Target, a DUF4286 family protein from Bacteroidota: MEVKESTANEMLYNVTVSIEPSLEPDWLLWMQTIHIPEVLKTQCFSRCVLSKVNGNEPNECTYSILYWAKDQVALNHYFNTYAEELQQQHKLRYDGNFVAFRTTMDLINTILA

Starting binder, an antibody Fv: VH: QVQLQESGAELVRPGASVKLSCKASGYTFRHYYMNWVKQRPGQGLEWIGNINPHFGLTNYNQKFKDKATLTVDKSSNTAYIQLSSPTSEDSAVYYCTRIDITETYWGQGTTLTVSA VL: DIQLTQSPALMSASPGEKVTMTCSASSSVLVLYWYQQKPRSSPKPWIYLTSNLASGVPARFSGSGSGTSYSLTISSMEAEDAATYYCQQFNALTVTFGGGTKLELK

Backbone model:
């Protein structure tokens, strides 16, 4: 059994994006080279994991973008200061071609093998 | 449609601080990083750094972090580079450029001459 | 920081010759860009996303590569192709240029 970590106040922020299949290569490159790095540059998050969701449709282009925030204060700072503009940058580029769903979560524990 | 208009040529004495400008038009200024690039006569392109016009966040090439200061004026859609304590090594053409994954736009360049 | 090394620094080609120049990255990059520059002019976007020709670029140009190794090829040299070519990448919001390959008409 893994010992509980001292990060008890840590928050997760997940963005699930479904992108039009014809735009997936462009979107994936932009996310990795510009957008995610820009979110991390705000210093509100320490880490990001970008994953493709394995769906039940072979041509489904759905991704999870999962960010780690130190605590609720950092997450609130991101939403109060950066989120609207960064979300507008994504919308400006891909408007009409994506759907996004955003979830915040309290990190309960990280259990290592 | 996208245009980057840089300020005119500058002649300065060593040590006299100088500030060059780049006025952007034809796009939403706050949404794209502005980059600055140095090119000495007969030499290659050196990336100096960039700035996020909305947040003011900067990234610098380590070589230039004590030489260059990047700023913006959002109300005039203008980016600036300030060079501290210029020497003859700072004599160069300075470009502003909006670099993106598919489209990149360059200003016409500003020639800076630091006369000994 | 990713370093880009272009080879050769200087080369010559006669009209009709095939030209290949290279750009090596110190660590893997996702895509690479190429610019053409002639004297007293701003660099011009030439190849973007490793292999796509920018608008107005002749079909005799091509780009290829992946990971750490990239190239620009001219299938048949023409006099107007004499210029300096720079490779460029960006990673984590920072930009790197190669040192350039100067291509001269022989």
């Amino acid at each position: 059994m893994e010992v509980k970590e001292s990060t008890a106040n840590e928050m997760l922020y997940n963005v699930t994006v479904s992108i039009e299949p014809s735009l997936e290569p462009d979107w994936l490159l932009w996310m990795q080279t510009i957008h995610i790095p820009e979110v991390l540059k705000t210093q509100c998050f320490s880490r990001c994991v970008l994953s493709k969701v394995n769906g039940n449709e072979p041509n489904e282009c759905t991704y999870s973008i999962l960010y780690w925030a130190k605590d609720q204060v950092a997450l609130n700072h991101y939403f109060n200061t950066y989120a609207e503009e960064l979300q507008q940058q994504h919308k400006l580029r891909y408007d009409g071609n994506f759907v996004a769903f955003r979830t915040t979560m309290d990190l309960i524990n990280t259990i290592l093998a | 449609q996208v245009q980057l208009q840089e300020s005119g040529a500058e002649l300065v004495r060593p040590g006299a601080s100088v500030k060059l400008s780049c006025k952007a038009s034809g796009y939403t200024f706050r949404h794209y990083y502005m980059n600055w690039v140095k090119q000495r006569p007969g030499q290659g392109l050196e990336w100096i750094g960039n700035i996020n016009p909305h947040f003011g966040l900067t990234n610098y090439n380590q070589k230039f972090k004590d030489k260059a200061t990047l700023t913006v004026d959002k109300s005039s859609n203008t980016a600036y580079i300030q060079l501290s304590s210029p020497t003859s090594e700072d004599s160069a053409v300075y470009y502003c450029t909006r670099i993106d994954i598919t489209e990149t736009y360059w200003g016409q360049g500003t020639t800076l001459t630091v006369s000994a | 920081d990713i370093q880009l090394t272009q080879s050769p620094a200087l080369m010559s080609a006669s009209p009709g010759e095939k030209v290949t120049m290279t750009c090596s990255a110190s660590s893997s990059v996702l895509v690479l860009y190429w610019y053409q520059q002639k004297p007293r002019s701003s660099p011009k976007p030439w190849i973007y996303l490793t292999s796509n020709l920018a608008s107005g670029v002749p079909a005799r140009f091509s780009g290829s590569g992946s990971g750490t190794s990239y190239s620009l090829t001219i299938s048949s040299m023409e006099a107007e192709d004499a210029a300096t070519y720079y490779c460029q990448q960006f990673n984590a919001l920072t930009v790197t240029f190669g040192g350039g390959t100067k291509l001269e008409l022989k």

The site is helical. Target Leu29, Trp30 and Ile34 offer a hydrophobic patch, while Glu38, Lys41, Glu85 and Arg93 supply charges. Binder residues are labelled heavy-chain or light-chain and numbered sequentially along each chain, not by an antibody scheme.

Every structure and binding verdict here is computed, not measured. Each step modifies the baseline, the best design so far.

## Step 1: Position 54

Problem: Does heavy-chain H54Y affect how the binder binds?

Solution: It doesn't appear to in the prediction. Both rings rest against target Glu85 from CDR-H2, so tyrosine offers little new. The baseline stays.

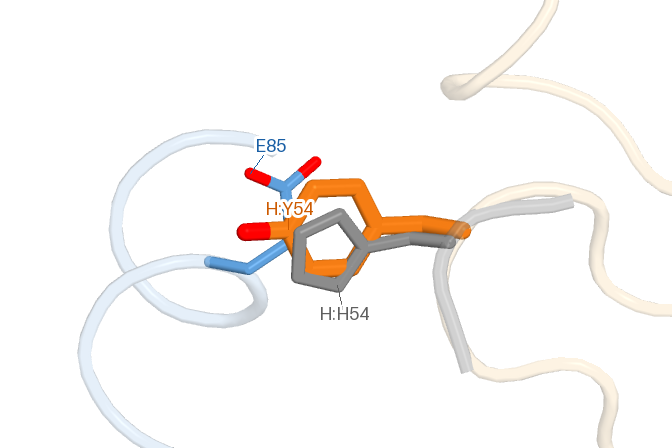
Heavy-chain H54Y beside target Glu85, with the old side chain gray, the new one orange and the target blue. Each close-up shows one of several predicted models, with close polar atoms joined by dashes; the discussion ignores those that don't recur across predictions.

## Step 2: Two histidines

Problem: Is heavy-chain H31F+H54Y likely to reinforce the interaction?

Solution: Yes, it is predicted to, and both swaps enter the baseline. In CDR-H1, Phe31 gives up histidine's hydrogen bond to target Glu85 but lies against Glu85 and Gln88 as well as Gln89 and Leu92. Light-chain Asn91 and Ala92 and heavy-chain Ile101 also reach target Thr33. Since H54Y alone is neutral, phenylalanine's broader packing probably drives the gain.

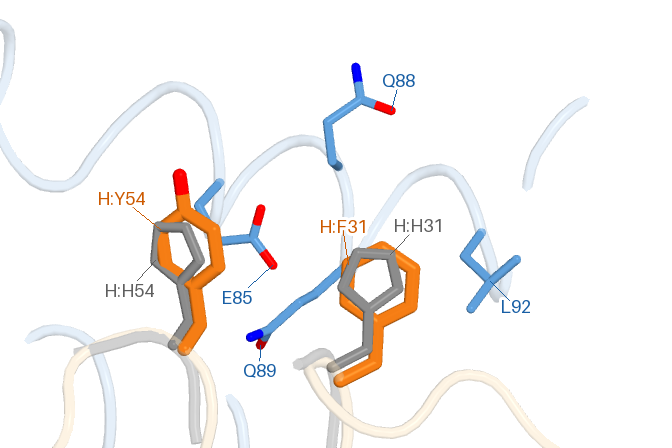
Heavy-chain H31F+H54Y with target Glu85, Gln88, Gln89 and Leu92.

## Step 3: Two threonines

Problem: What happens to affinity with heavy-chain T28I+T104S?

Solution: Predicted affinity falls, and the pair is dropped. Neither position holds a steady target contact before or after, so the contacts don't explain the loss.

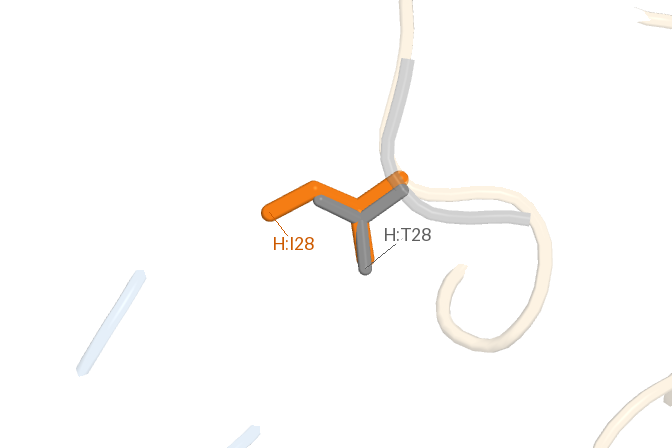
Heavy-chain T28I, with no target residue near enough to draw.

## Step 4: Three loops

Problem: Does the heavy-chain F31H+P53S+T102D variant lose affinity?

Solution: Yes, computed affinity is lost. Heavy-chain His31 returns to its narrower packing, and Ser53 stays off the target. Heavy-chain Asp102 forms a salt bridge with target Arg93 but sits near negatively charged Asp26. Lost packing and repulsion may both contribute.

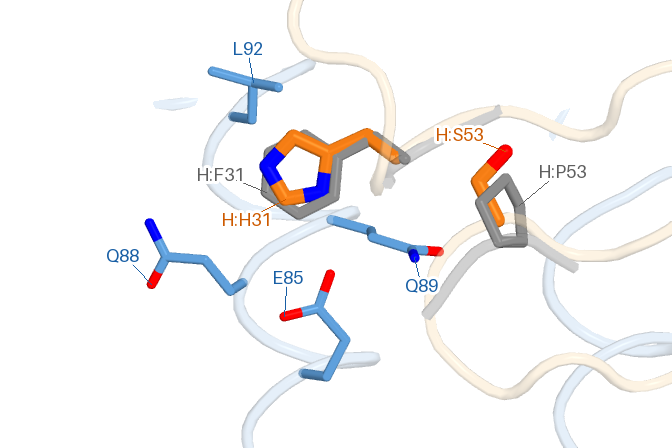
Heavy-chain F31H+P53S with target Glu85, Gln88, Gln89 and Leu92.

## Step 5: Position 57

Problem: Should heavy-chain L57F count as a gain-of-binding variant?

Solution: No, it is predicted to be neutral and is not kept. Leucine touches target Lys41, and the larger ring adds Glu38, Thr42 and Tyr82. Some packing on target Thr33 disappears elsewhere, perhaps offsetting this.

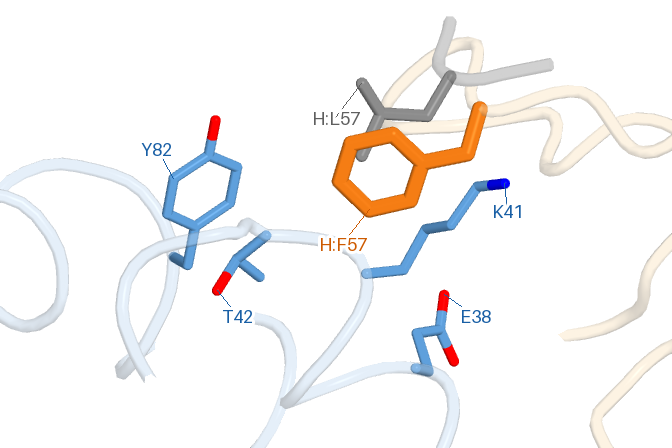
Heavy-chain L57F with target Glu38, Lys41, Thr42 and Tyr82.

## Step 6: Lysine at 54

Problem: Does heavy-chain Y54K make a difference to binding?

Solution: Apparently not, as modelled, so tyrosine stays. Lysine leaves target Glu85 for a salt bridge with Glu38, contact with Leu86 and a hydrogen bond to Gln89. The cost of desolvating and ordering a flexible lysine may cancel these gains.

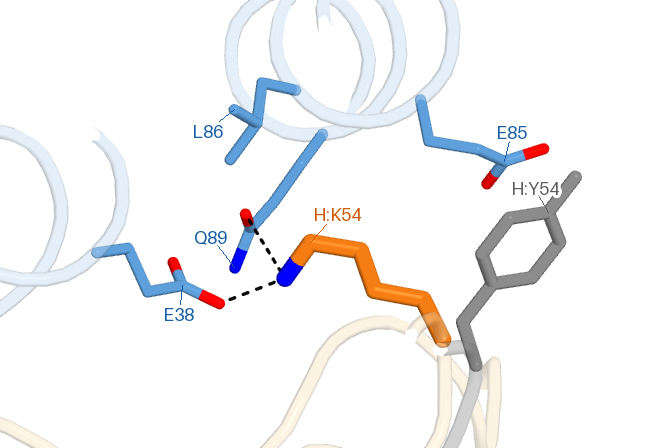
Heavy-chain Y54K with target Glu38, Glu85, Leu86 and Gln89.

## Step 7: Arginine at 33

Problem: Is the interaction likely to be reinforced by heavy-chain Y33R?

Solution: Yes, the modelled interaction strengthens, making this the baseline. Tyrosine only leans on target Glu38. Arginine keeps that CDR-H1 contact and adds a salt bridge, so charge pairing is the likely benefit.

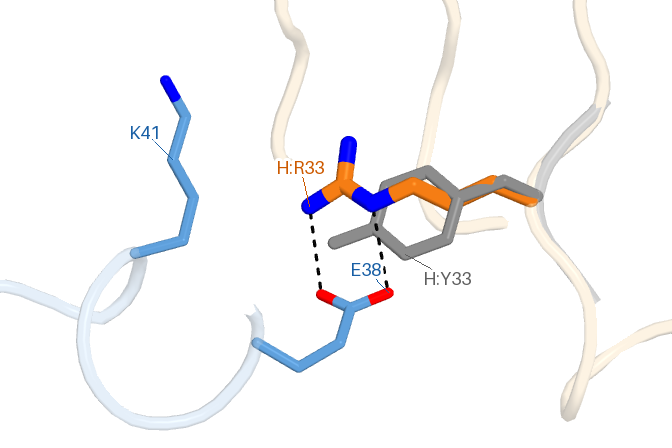
Heavy-chain Y33R with target Glu38 and Lys41.

## Step 8: Larger side chains

Problem: What does heavy-chain T28I+Y54W+N59W do to affinity?

Solution: Computed affinity falls. The three positions keep their respective target partners, Leu92, Glu85 and Lys41, so the bulk reaches nothing new. The light chain gains contact with target Pro37 but loses packing on Thr33 and Lys41. No single swap can be blamed.

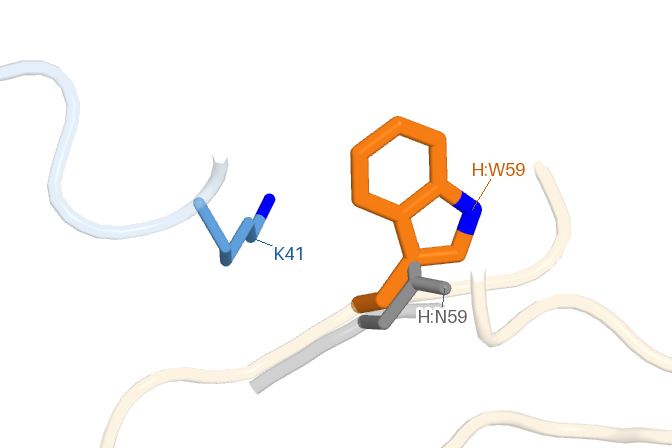
Heavy-chain N59W beside target Lys41.

## Step 9: Both chains

Problem: Does heavy-chain N52H+I99F with light-chain A54E lose affinity?

Solution: No, it gains predicted affinity, and all three swaps join the baseline. Heavy-chain His52 only grazes target Glu38, where asparagine made a hydrogen bond, and the other two have no steady target contact. Contacts with target Thr33 lost in step 7 return, including a backbone hydrogen bond from light-chain Ala92. The loops may sit better, though the responsible swap is unknown.

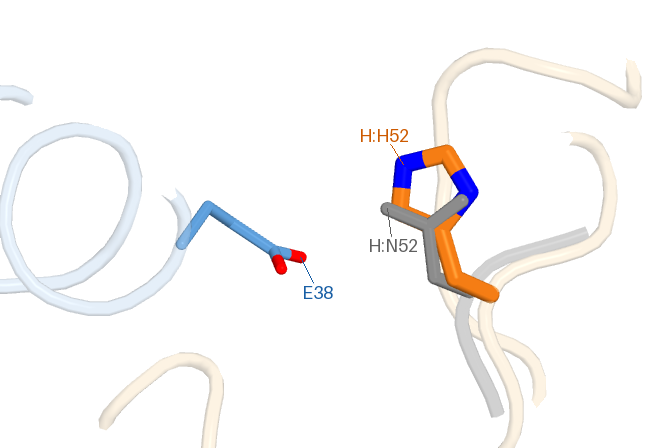
Heavy-chain N52H beside target Glu38.

## Step 10: Leucine at 33

Problem: Is heavy-chain R33L a gain-of-binding variant?

Solution: No, it is predicted to lose binding. Uncharged leucine settles against target Lys41 and cannot replace the salt bridge to Glu38, which supports the reading of step 7.

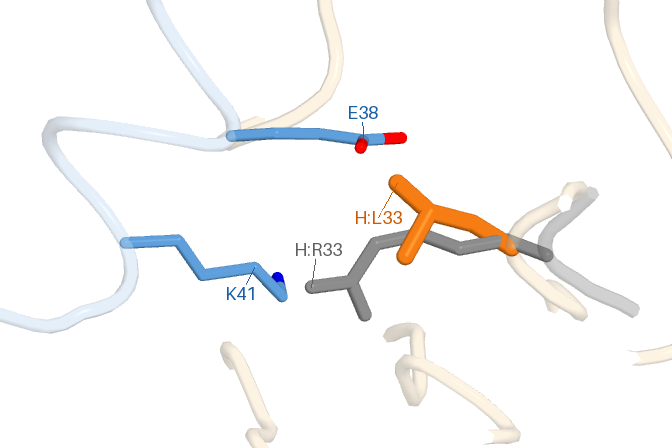
Heavy-chain R33L with target Glu38 and Lys41.

## Step 11: Two acids

Problem: Does heavy-chain Y32D with light-chain V31E affect binding?

Solution: It seems to: predicted binding weakens sharply. Light-chain Val31 covers target Leu29 and heavy-chain Tyr32 brushes target Arg93, but neither replacement holds a contact. Trading a hydrophobic contact for a charge is plausibly costly, though the swaps are not tested separately.

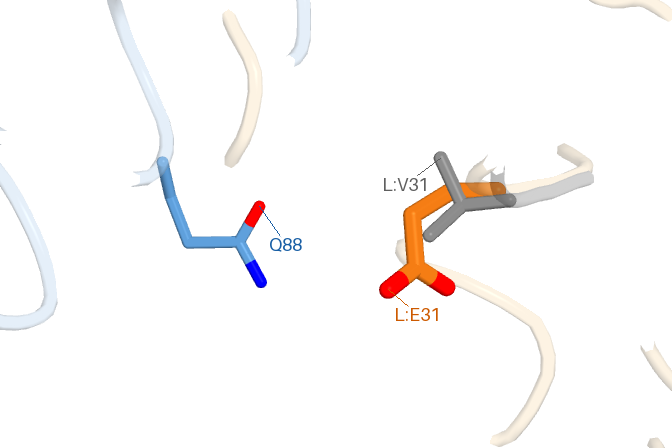
Light-chain V31E with target Gln88, the old binder overlaid on the new pose.

## Step 12: Serine and isoleucine

Problem: Is heavy-chain R33S with light-chain L93I likely to reinforce the interaction?

Solution: No, it is expected to undermine it. Light-chain Ile93 keeps leucine's contacts with target Pro37 and Lys41, whereas the short heavy-chain Ser33 scarcely reaches target Glu38. The missing salt bridge is again the likelier cause.

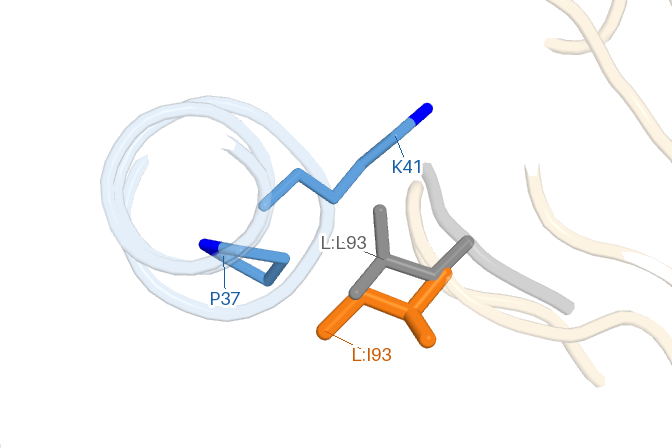
Light-chain L93I with target Pro37 and Lys41.

## Step 13: Neighbours in CDR-H3

Problem: What happens to affinity when heavy-chain D100Y+I101T is introduced?

Solution: Predicted affinity falls steeply. Heavy-chain Asp100's salt bridge to target Arg93 disappears, as does heavy-chain Ile101's packing on target Asp26, Leu29 and Thr33. Both replacements touch target Trp30 and Ile34 and make new hydrogen bonds, which apparently cannot compensate.

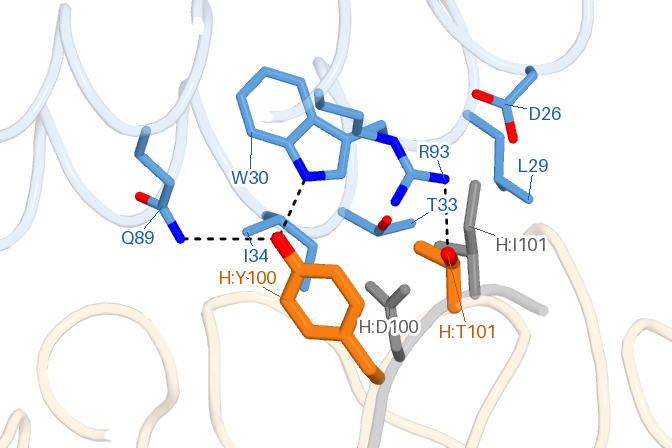
Heavy-chain D100Y+I101T with target Asp26, Leu29, Trp30, Thr33, Ile34, Gln89 and Arg93.

## Step 14: Glutamate at 54

Problem: Does the heavy-chain Y54E variant lose affinity?

Solution: No, computed affinity is preserved, and the baseline stays. Glutamate still lies against target Glu85 despite their like charges, suggesting that this position contributes little.

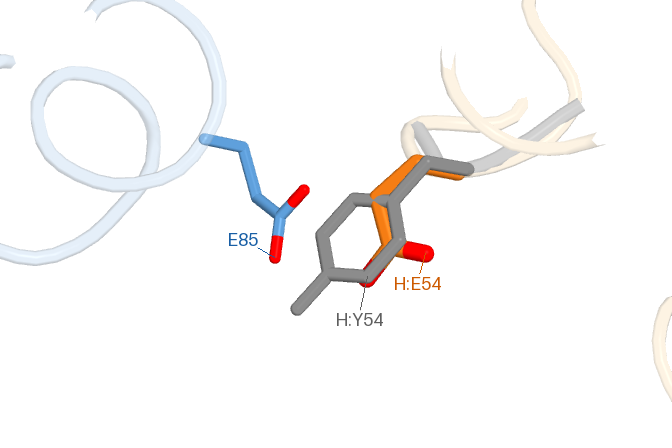
Heavy-chain Y54E beside target Glu85.

## Step 15: Phenylalanine and methionine

Problem: Should heavy-chain Y54F+F99M be considered a gain of binding?

Solution: No, the prediction is neutral, and neither swap is kept. Heavy-chain Phe54 meets target Glu85 without tyrosine's hydroxyl, and heavy-chain position 99 still has no steady target contact.

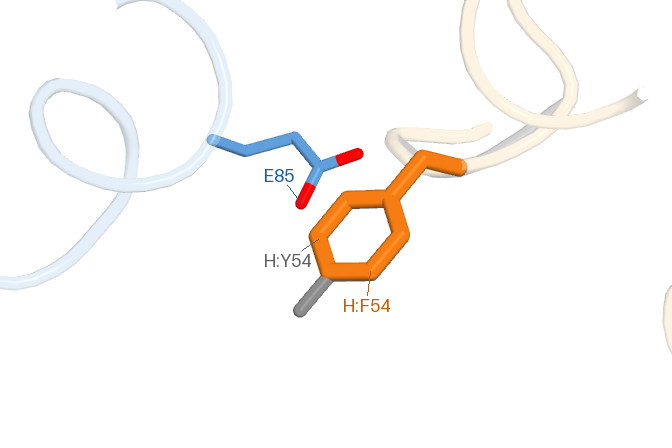
Heavy-chain Y54F beside target Glu85.

## Step 16: Glutamine and lysine

Problem: Does heavy-chain T58Q+I101K alter binding?

Solution: It seems to: modelled binding weakens greatly. Heavy-chain Gln58 keeps the backbone hydrogen bond to target Lys41. Heavy-chain Lys101 pairs with target Asp26, but brings its charge against Leu29 and Trp30 and close to positive Arg93. That mismatch is the likelier culprit.

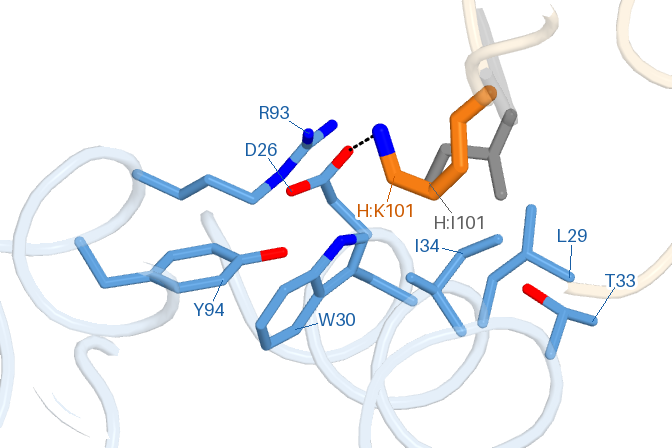
Heavy-chain I101K with target residues including Asp26, Leu29, Trp30 and Arg93.

## Step 17: Aspartate at 52

Problem: Is heavy-chain H52D likely to reinforce the interaction?

Solution: No, it is predicted to undermine it severely. Histidine's faint contact with target Glu38 vanishes and the binder shifts its pose. Repulsion between the new aspartate and Glu38 is a plausible cause.

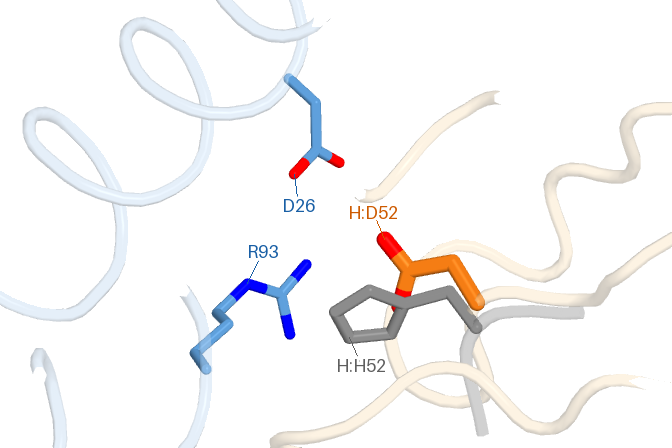
Heavy-chain H52D with target Asp26 and Arg93, the old binder overlaid on the new pose.

## The resulting design

The best design comes from step 9 and is predicted to bind far better than the start. It carries heavy-chain H31F+Y33R+N52H+H54Y+I99F and light-chain A54E.

Final sequence: VH: QVQLQESGAELVRPGASVKLSCKASGYTFRFYRMNWVKQRPGQGLEWIGNIHPYFGLTNYNQKFKDKATLTVDKSSNTAYIQLSSPTSEDSAVYYCTRFDITETYWGQGTTLTVSA VL: DIQLTQSPALMSASPGEKVTMTCSASSSVLVLYWYQQKPRSSPKPWIYLTSNLESGVPARFSGSGSGTSYSLTISSMEAEDAATYYCQQFNALTVTFGGGTKLELK

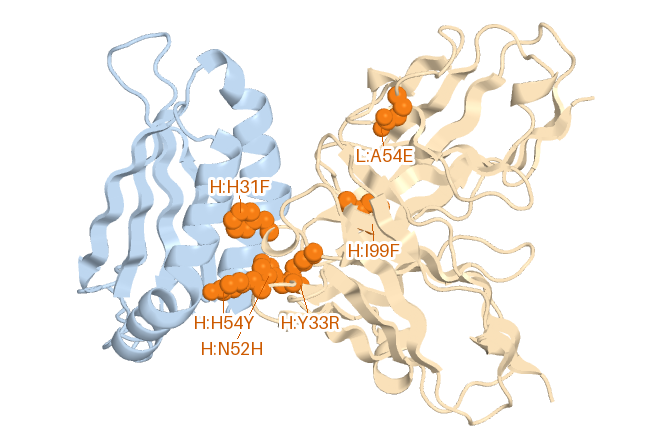
The final complex, with the target pale blue, the binder pale orange and changed side chains as orange spheres.

## What this target wants

On the heavy chain, the predictions favor an aromatic Phe31 across target Glu85, Gln88, Gln89 and Leu92, and a positive Arg33 paired with target Glu38. Combined swaps also argue for keeping acidic heavy-chain Asp100 opposite target Arg93, with hydrophobic heavy-chain Ile101 and light-chain Val31 on the patch around target Leu29.

Heavy-chain Arg30 and Phe55 hold target Glu85, and CDR-L3 lies along target Thr33, though these contacts are not tested individually. Heavy-chain position 54 tolerates several rings and either charge.

The predictions disfavor an acid at heavy-chain 52, removal of the salt bridge to target Glu38, and charges on the hydrophobic patch. Extra contacts alone, as at heavy-chain 54 and 57, need not improve predicted binding.